The target is the P-II family nitrogen regulator from Pseudomonas.

Target sequence: MKAEGITYLTDVALITCIVPVGRADLVIRAAQGMGAPGAIVYHASGIGPRERLGLLSIAIDAEKEVVSLLVAADYQDAVLEAIYHAANLNVPGAGMIYATPVEKVATYIPREMLKQENPS

Starting nanobody, numbered sequentially rather than by an antibody scheme: DVQLVESGGGLVQPGGSLRLSCVASGFPFRYMNMGWVRQAPGKGLEWVSEIKYDGTINYADSVKGRFAISRDNAKNTLYLQMNRLKPEDTAVYYCARGEVYTGRYGYAGQGTQVTVSS

In silico complex, binder last:
Amino acid sequence: MKAEGITYLTDVALITCIVPVGRADLVIRAAQGMGAPGAIVYHASGIGPRERLGLLSIAIDAEKEVVSLLVAADYQDAVLEAIYHAANLNVPGAGMIYATPVEKVATYIPREMLKQENPS
Amino acid sequence: DVQLVESGGGLVQPGGSLRLSCVASGFPFRYMNMGWVRQAPGKGLEWVSEIKYDGTINYADSVKGRFAISRDNAKNTLYLQMNRLKPEDTAVYYCARGEVYTGRYGYAGQGTQVTVSS
């Protein structure tokens, strides 16, 4: 079966924000306020990049919420900045956010999105 | 909840000037790429100009050198200064907001009519 008919979104970035449990709503509201259609939220346990492990202790599971959303690459800096400020990520222990380039995305694409013009 | 309200259009002679305004609400204006699109009678939509959240500006070739886009983030307002207007600039002008998911522009307002005629 050939893959003919798959439409790919390119120039997409994945925004990932990791915050303590109870803080994902701040992240989601900031993304929604910018018009993001949705996000995946999941719970995680574990050791963040900012946590230390002692010699005799495995990190006690610090429950985290991970908010993940796709954005146009041209918007990744704006979304990152908006979420960083809305979740006060400049405060120790508040969490982290990063952007991951995504080479292509295959999903259902509404006709309206295919018809819109981008000046560049 | 998103609102884009255009104003400043009118009837003007060739060579004249107009300044369009677009007041935005319902979204964090300062983080959004904004732009102008226009629709001449009997024609499709034409992209005119953009100003990105970081200040980067681009123009369609047909208006470069004559139009100047700007924004005032404190007032949630987008502007288009149109100079040396030509009859082919006659159109309804719409304020457009970039869509975060696709990076493309969408509009929601009624637009403002610009008519350039002797």

The structures and binding outcomes here are all computed predictions, with no measured affinities behind them.

## Round 1: Two histidines

Q: What do G103H and R104H do in the nanobody's third binding loop, CDR3?

A: They are predicted to diminish binding sharply. In the starting design, our first baseline, G103 grazes target A72, Y75 and N118, while R104 rests against target Q116. The variant has no reliable bound pose, so crowding where glycine used to be is only a guess.

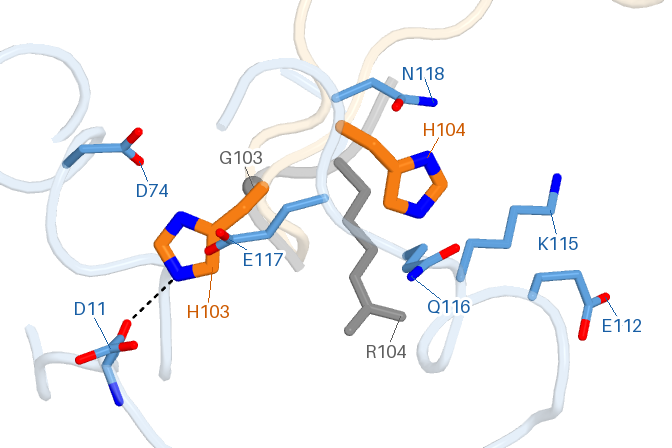
G103H and R104H near target D74, Q116 and N118, with old side chains gray, new ones orange and target residues blue. Each close-up shows one of several predicted models, with close polar atoms joined by dashes; a bond that most other predictions lack is treated as absent in the text.

## Round 2: Two tyrosines

Q: How does the design fare with Y31L in CDR1 and Y105R in CDR3?

A: It comes out far behind in the prediction. The baseline's Y31 lies against target M34, E81 and A82, and its Y105 against target P119. Both swaps remove broad aromatic surfaces, which may matter, but the variant cannot be placed with confidence.

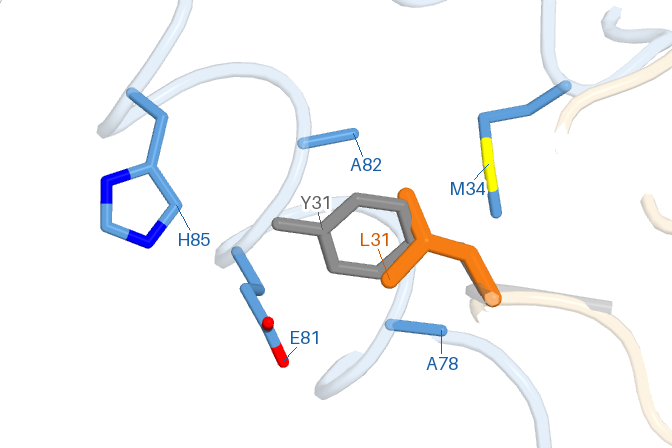
Y31L beside target M34, E81 and A82.

## Round 3: Branching in CDR3

Q: What follows from the hydrophobic pair T102I and G103V?

A: The calculation strongly disfavors it. Binder T102 originally contacts target M113, and no dependable pose shows what replaces that. Isoleucine could plausibly suit a methionine neighbor, whereas valine restricts a backbone that glycine leaves flexible, but the two effects are not separated.

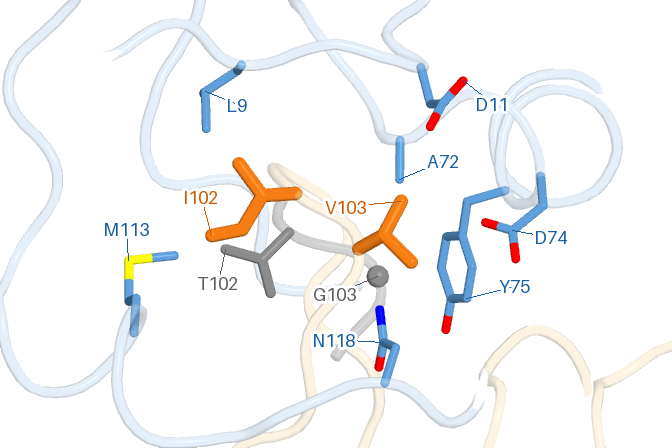
T102I and G103V among target A72, Y75, M113 and N118.

## Round 4: An acid and a base

Q: What happens when Y105R is paired with E99D?

A: The prediction is about level, and the baseline stays. Binder D99, like the longer glutamate, only brushes the target. R105 trades tyrosine's packing against target P119 for a hydrogen bond to neighboring S120. Since Y105R is tolerated here, Y31L becomes the likelier cause of the loss in round 2.

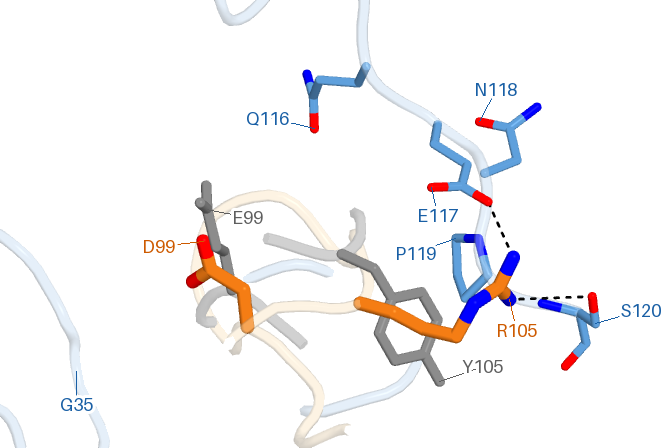
E99D and Y105R with target G35, P119 and S120.

## Round 5: Valine and glutamine in CDR1

Q: Where do Y31V and N33Q leave the design?

A: It underperforms badly in silico. The baseline's N33 hydrogen-bonds to target D74 and meets target Y75 through packing and a backbone hydrogen bond. Glutamine may overreach there, and valine may cover too little of Y31's patch, though the variant yields no trustworthy pose to check.

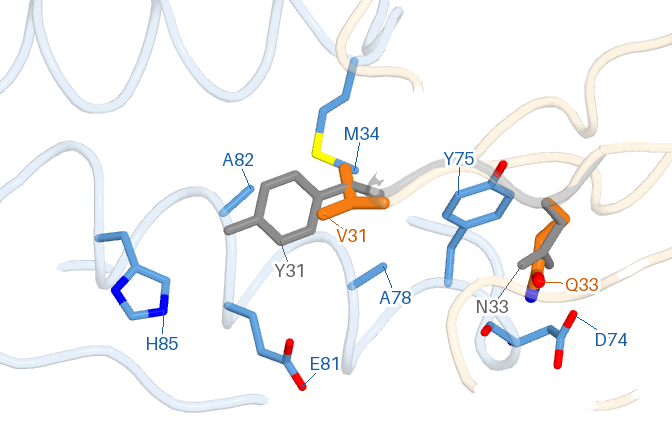
Y31V and N33Q, laid onto the earlier design's pose, near target M34, D74, Y75 and E81.

## Round 6: Two isoleucines

Q: What about Y31I and N33I at the same positions?

A: A large drop in binding is predicted. Isoleucine offers neither the flat ring that binder Y31 sets against target M34 nor the amide that N33 presents to target D74. Either loss could matter, and the new contacts are too uncertain to read.

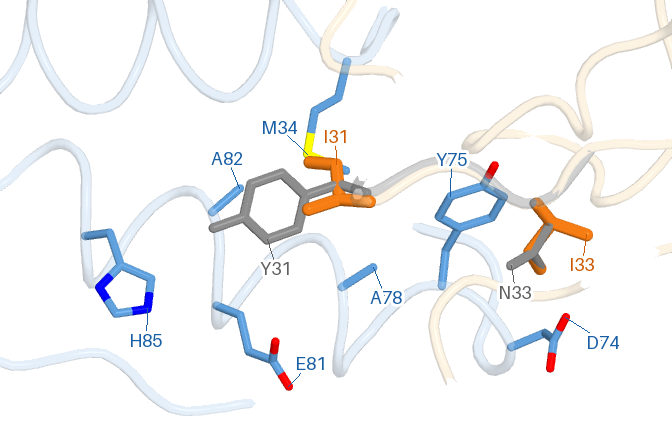
Y31I and N33I, overlaid on the earlier design's pose, with target M34, D74, Y75 and A82.

## Round 7: Positions 26 and 32

Q: How does CDR1 respond to G26T and M32D?

A: The variant is heavily disfavored by the calculation and finds no convincing pose. Binder G26 has no lasting target contact, but M32 nestles against target M34 and Y75. Burying a charged aspartate there is probably costly, although losing the glycine could also disturb the loop.

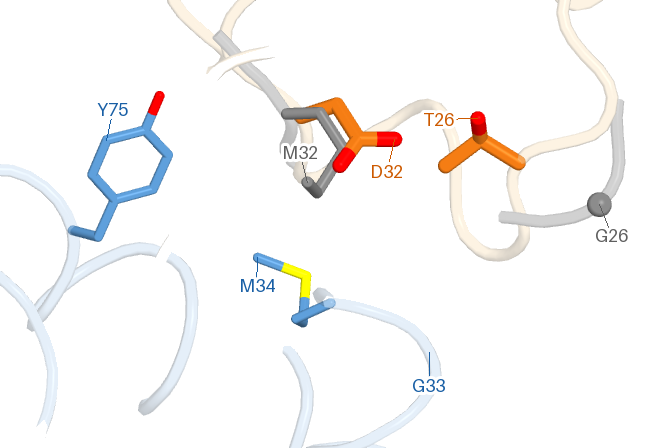
G26T and M32D with target G33, M34 and Y75.

## Round 8: Leucine and phenylalanine

Q: What comes of P28L in CDR1 with Y101F in CDR3?

A: This pair is predicted to boost binding and becomes the baseline. L28 keeps proline's contacts with target G33 and M34 and reaches A30. It also forms a backbone hydrogen bond with G33, plausibly because leucine has the amide hydrogen that proline lacks.

Binder F101 retains target P37 and L70, adding packing against L9 and M113 and a backbone hydrogen bond with A72. Binder M32 loses touch with target Y75. Both edited sites gain contacts, so neither earns sole credit.

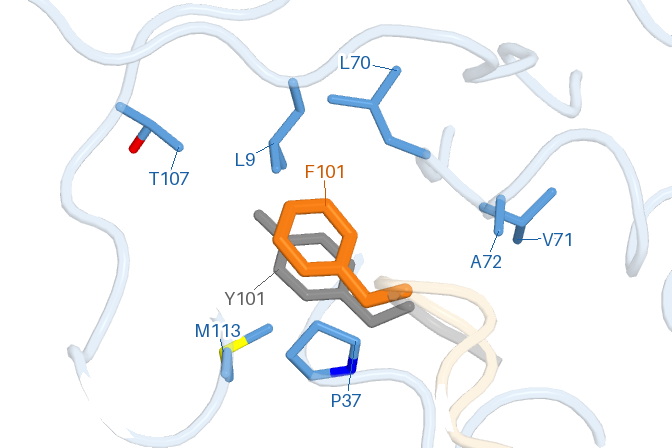
Y101F among target L9, P37, L70, A72 and M113.

## Round 9: Histidine and serine

Q: What do N33H and F101S do to this baseline?

A: The variant comes out far ahead in the prediction, and both swaps carry forward. In the round 8 model, binder N33 merely leans on target Y75. H33, with its polar ring, keeps that packing and adds a hydrogen bond to the target's D74 backbone and a backbone hydrogen bond to Y75.

Binder S101 retains only target P37, a retreat that does not itself explain a gain. Elsewhere, binder M32 regains target Y75, K52 forms a salt bridge with target D74, and R104 hydrogen-bonds to the backbone of target M113. The loops may simply seat better together.

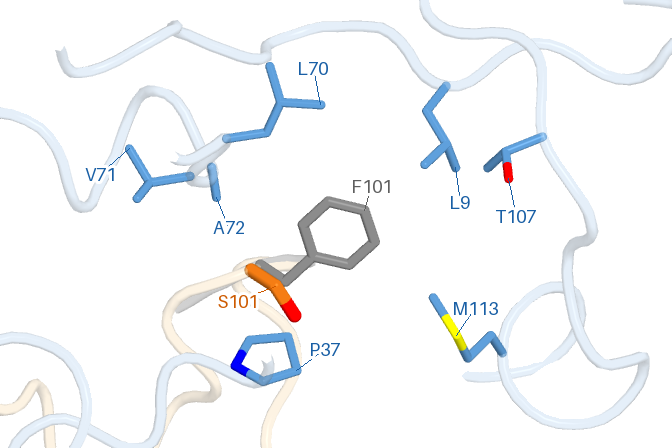
F101S beside target L9, P37, L70 and M113.

## Round 10: Positions 33 and 100

Q: What if the reversal H33N accompanies V100I?

A: The design underperforms the baseline in silico. Binder I100 gives up target V71 but reaches M34 and V79, keeping its backbone bond with A72. Binder N33 still touches target Y75 but lacks histidine's hydrogen bonds, and binder G98 loses its backbone bond to Y75. Those losses may outweigh the added hydrophobic contact.

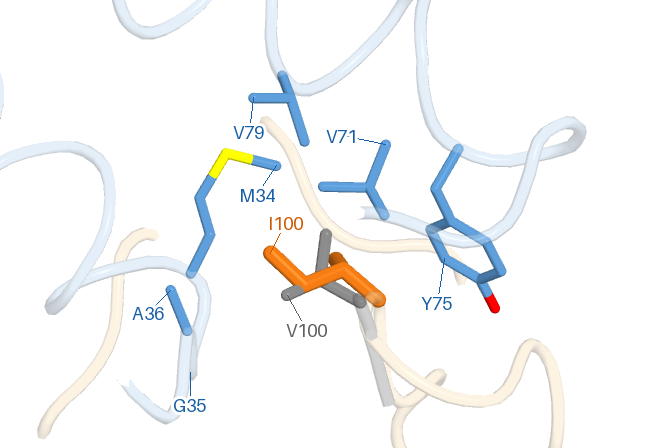
V100I among target M34, A36, V71, Y75 and V79.

## Round 11: Charge in CDR3

Q: How do G103E and R104G compare with the baseline?

A: They come out behind in the prediction. Binder E103 puts a negative charge near target D11, a likely repulsion. G104 loses arginine's packing against target Q116 and its hydrogen bonds to the M113 and Q116 backbones. Either change could account for the result.

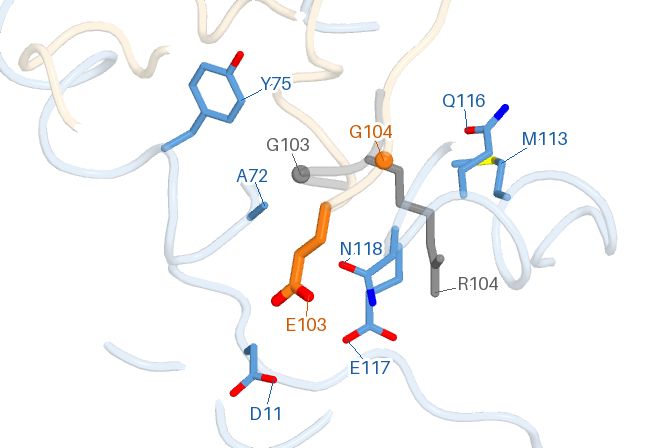
G103E and R104G near target D11, M113 and Q116.

## Round 12: Positions 33 and 56

Q: What is the effect of H33N with T56S in CDR2?

A: The pair is predicted to diminish binding. Neither threonine nor serine at binder position 56 holds a target contact. N33 hydrogen-bonds to target Y75 but lacks histidine's bond to the D74 backbone, and binder K52 loses its salt bridge. Suspicion falls on H33N.

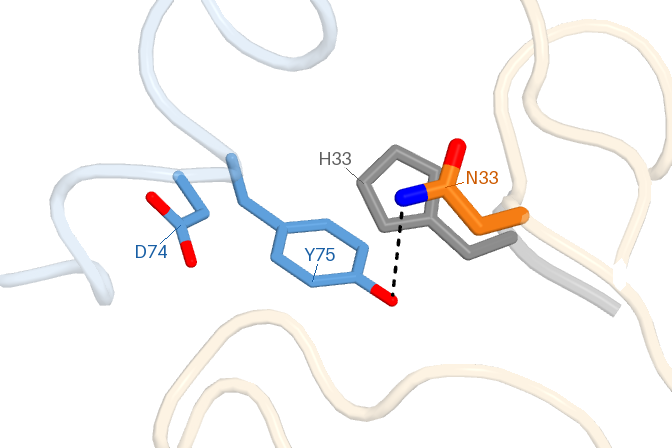
H33N beside target D74 and Y75.

## Round 13: Two conservative swaps

Q: What do T56S and V100I do together?

A: They roughly tie with the baseline in silico and are not kept. Binder S56 stays off the target, while I100 exchanges target V71 for M34 and preserves the backbone bond with A72. Their tolerance alongside H33 points to H33N as the source of the losses in rounds 10 and 12.

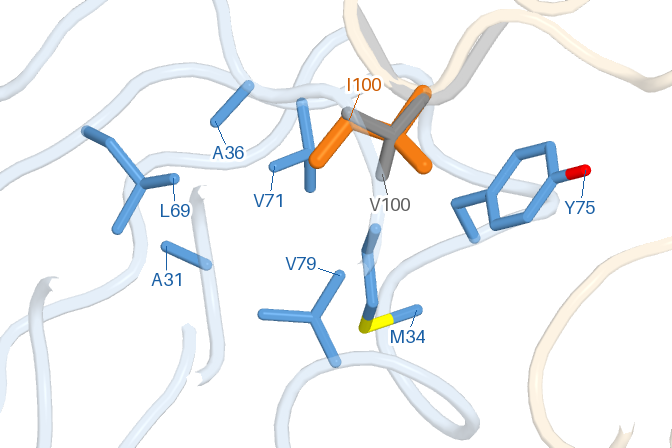
V100I with target M34, A36, V71 and Y75.

## Round 14: Two asparagines

Q: How does H33N fare alongside T102N?

A: The calculation disfavors the combination. Binder N33 again keeps only its packing against target Y75, and K52's salt bridge to target D74 disappears. N102, lacking threonine's methyl group, leaves target M113 and just skims A72. Whether that adds a cost of its own is unclear.

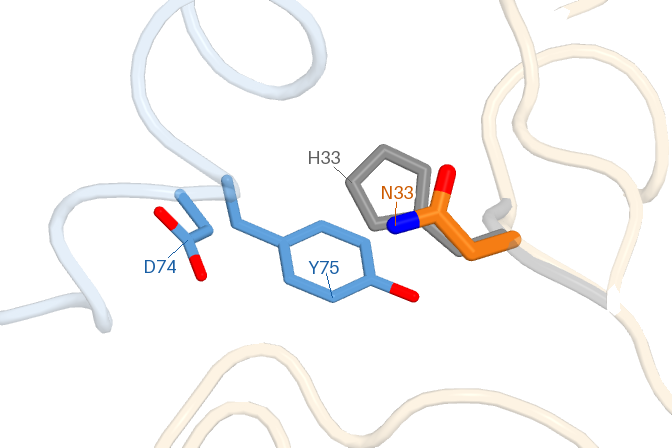
H33N next to target D74 and Y75.

## Round 15: Tryptophan and isoleucine

Q: What happens with the larger side chains of H33W and G103I?

A: The variant falls far behind in the prediction. Binder W33 presses against target D74 and Y75 but loses the bond to D74's backbone, while I103 makes only glancing contacts. Binder K52's salt bridge and G98's backbone bond vanish too. Despite new packing elsewhere, the bulk seems to disrupt polar pairing.

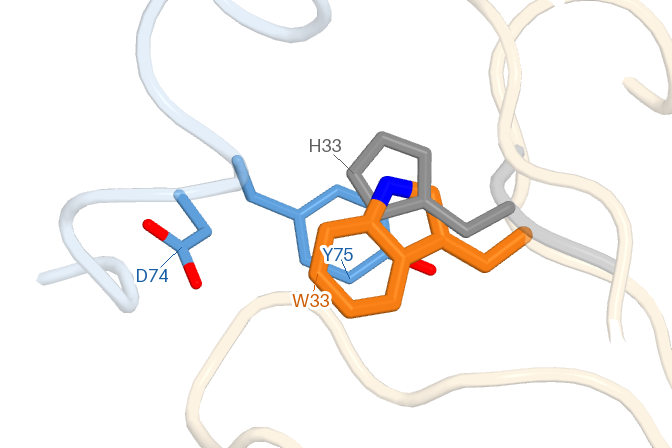
H33W beside target D74 and Y75.

## Round 16: Positions 31 and 50

Q: What results from Y31D with E50I, at the edge of CDR2?

A: Predicted binding diminishes greatly, so the baseline stands. Binder D31 keeps target M34 but loses E81 and A82, perhaps through lost ring surface and repulsion from E81. I50 meets target Q116 as the whole pose shifts. New contacts form, but binder L28 loses its backbone bond to target G33, and M32 parts from target M34.

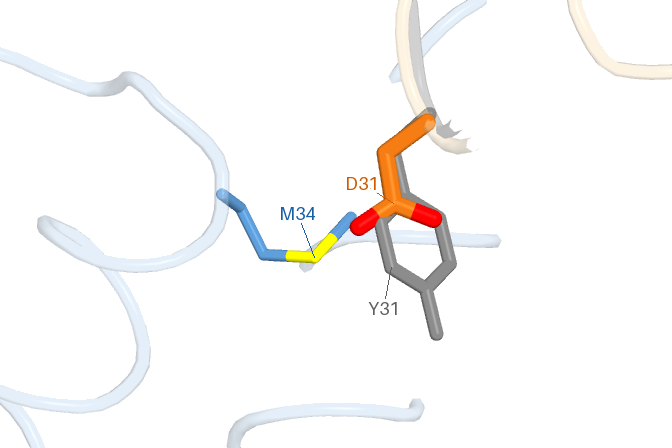
Y31D near target M34, with the old binder laid onto the new pose.

## What the predictions favor

The best design overall comes from round 9. It carries P28L, N33H and Y101S relative to the start and far outperforms it in silico, with moderate confidence in the modelled interface.

Final sequence: DVQLVESGGGLVQPGGSLRLSCVASGFLFRYMHMGWVRQAPGKGLEWVSEIKYDGTINYADSVKGRFAISRDNAKNTLYLQMNRLKPEDTAVYYCARGEVSTGRYGYAGQGTQVTVSS

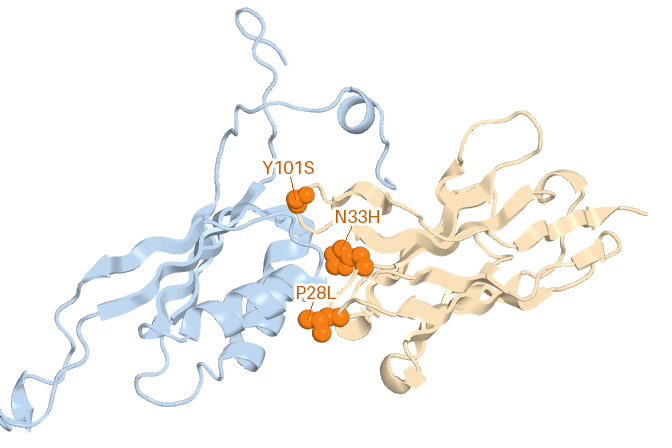
The whole final complex, with the target pale blue, the binder pale orange and side chains that differ from the start as orange spheres.

The predictions favor a binder organized around target D74 and Y75. Histidine at binder position 33 has the best support, accompanied by a positive K52 and the backbone of G98. Around target M34, they favor hydrophobic L28 and M32 and an aromatic Y31, with binder Y53 covering nearby target D77, A78 and E81.

In CDR3, valine or isoleucine suits position 100, and 101 need not be aromatic. The favored design keeps T102 and R104 facing the target's M113 to Q116 stretch, with a glycine between them.

Because the swaps come in pairs, the cautions are inferences: avoid losing the ring at binder position 31, placing an acid at 32, trading histidine for asparagine or tryptophan at 33, or adding a bulky or acidic side chain at 103.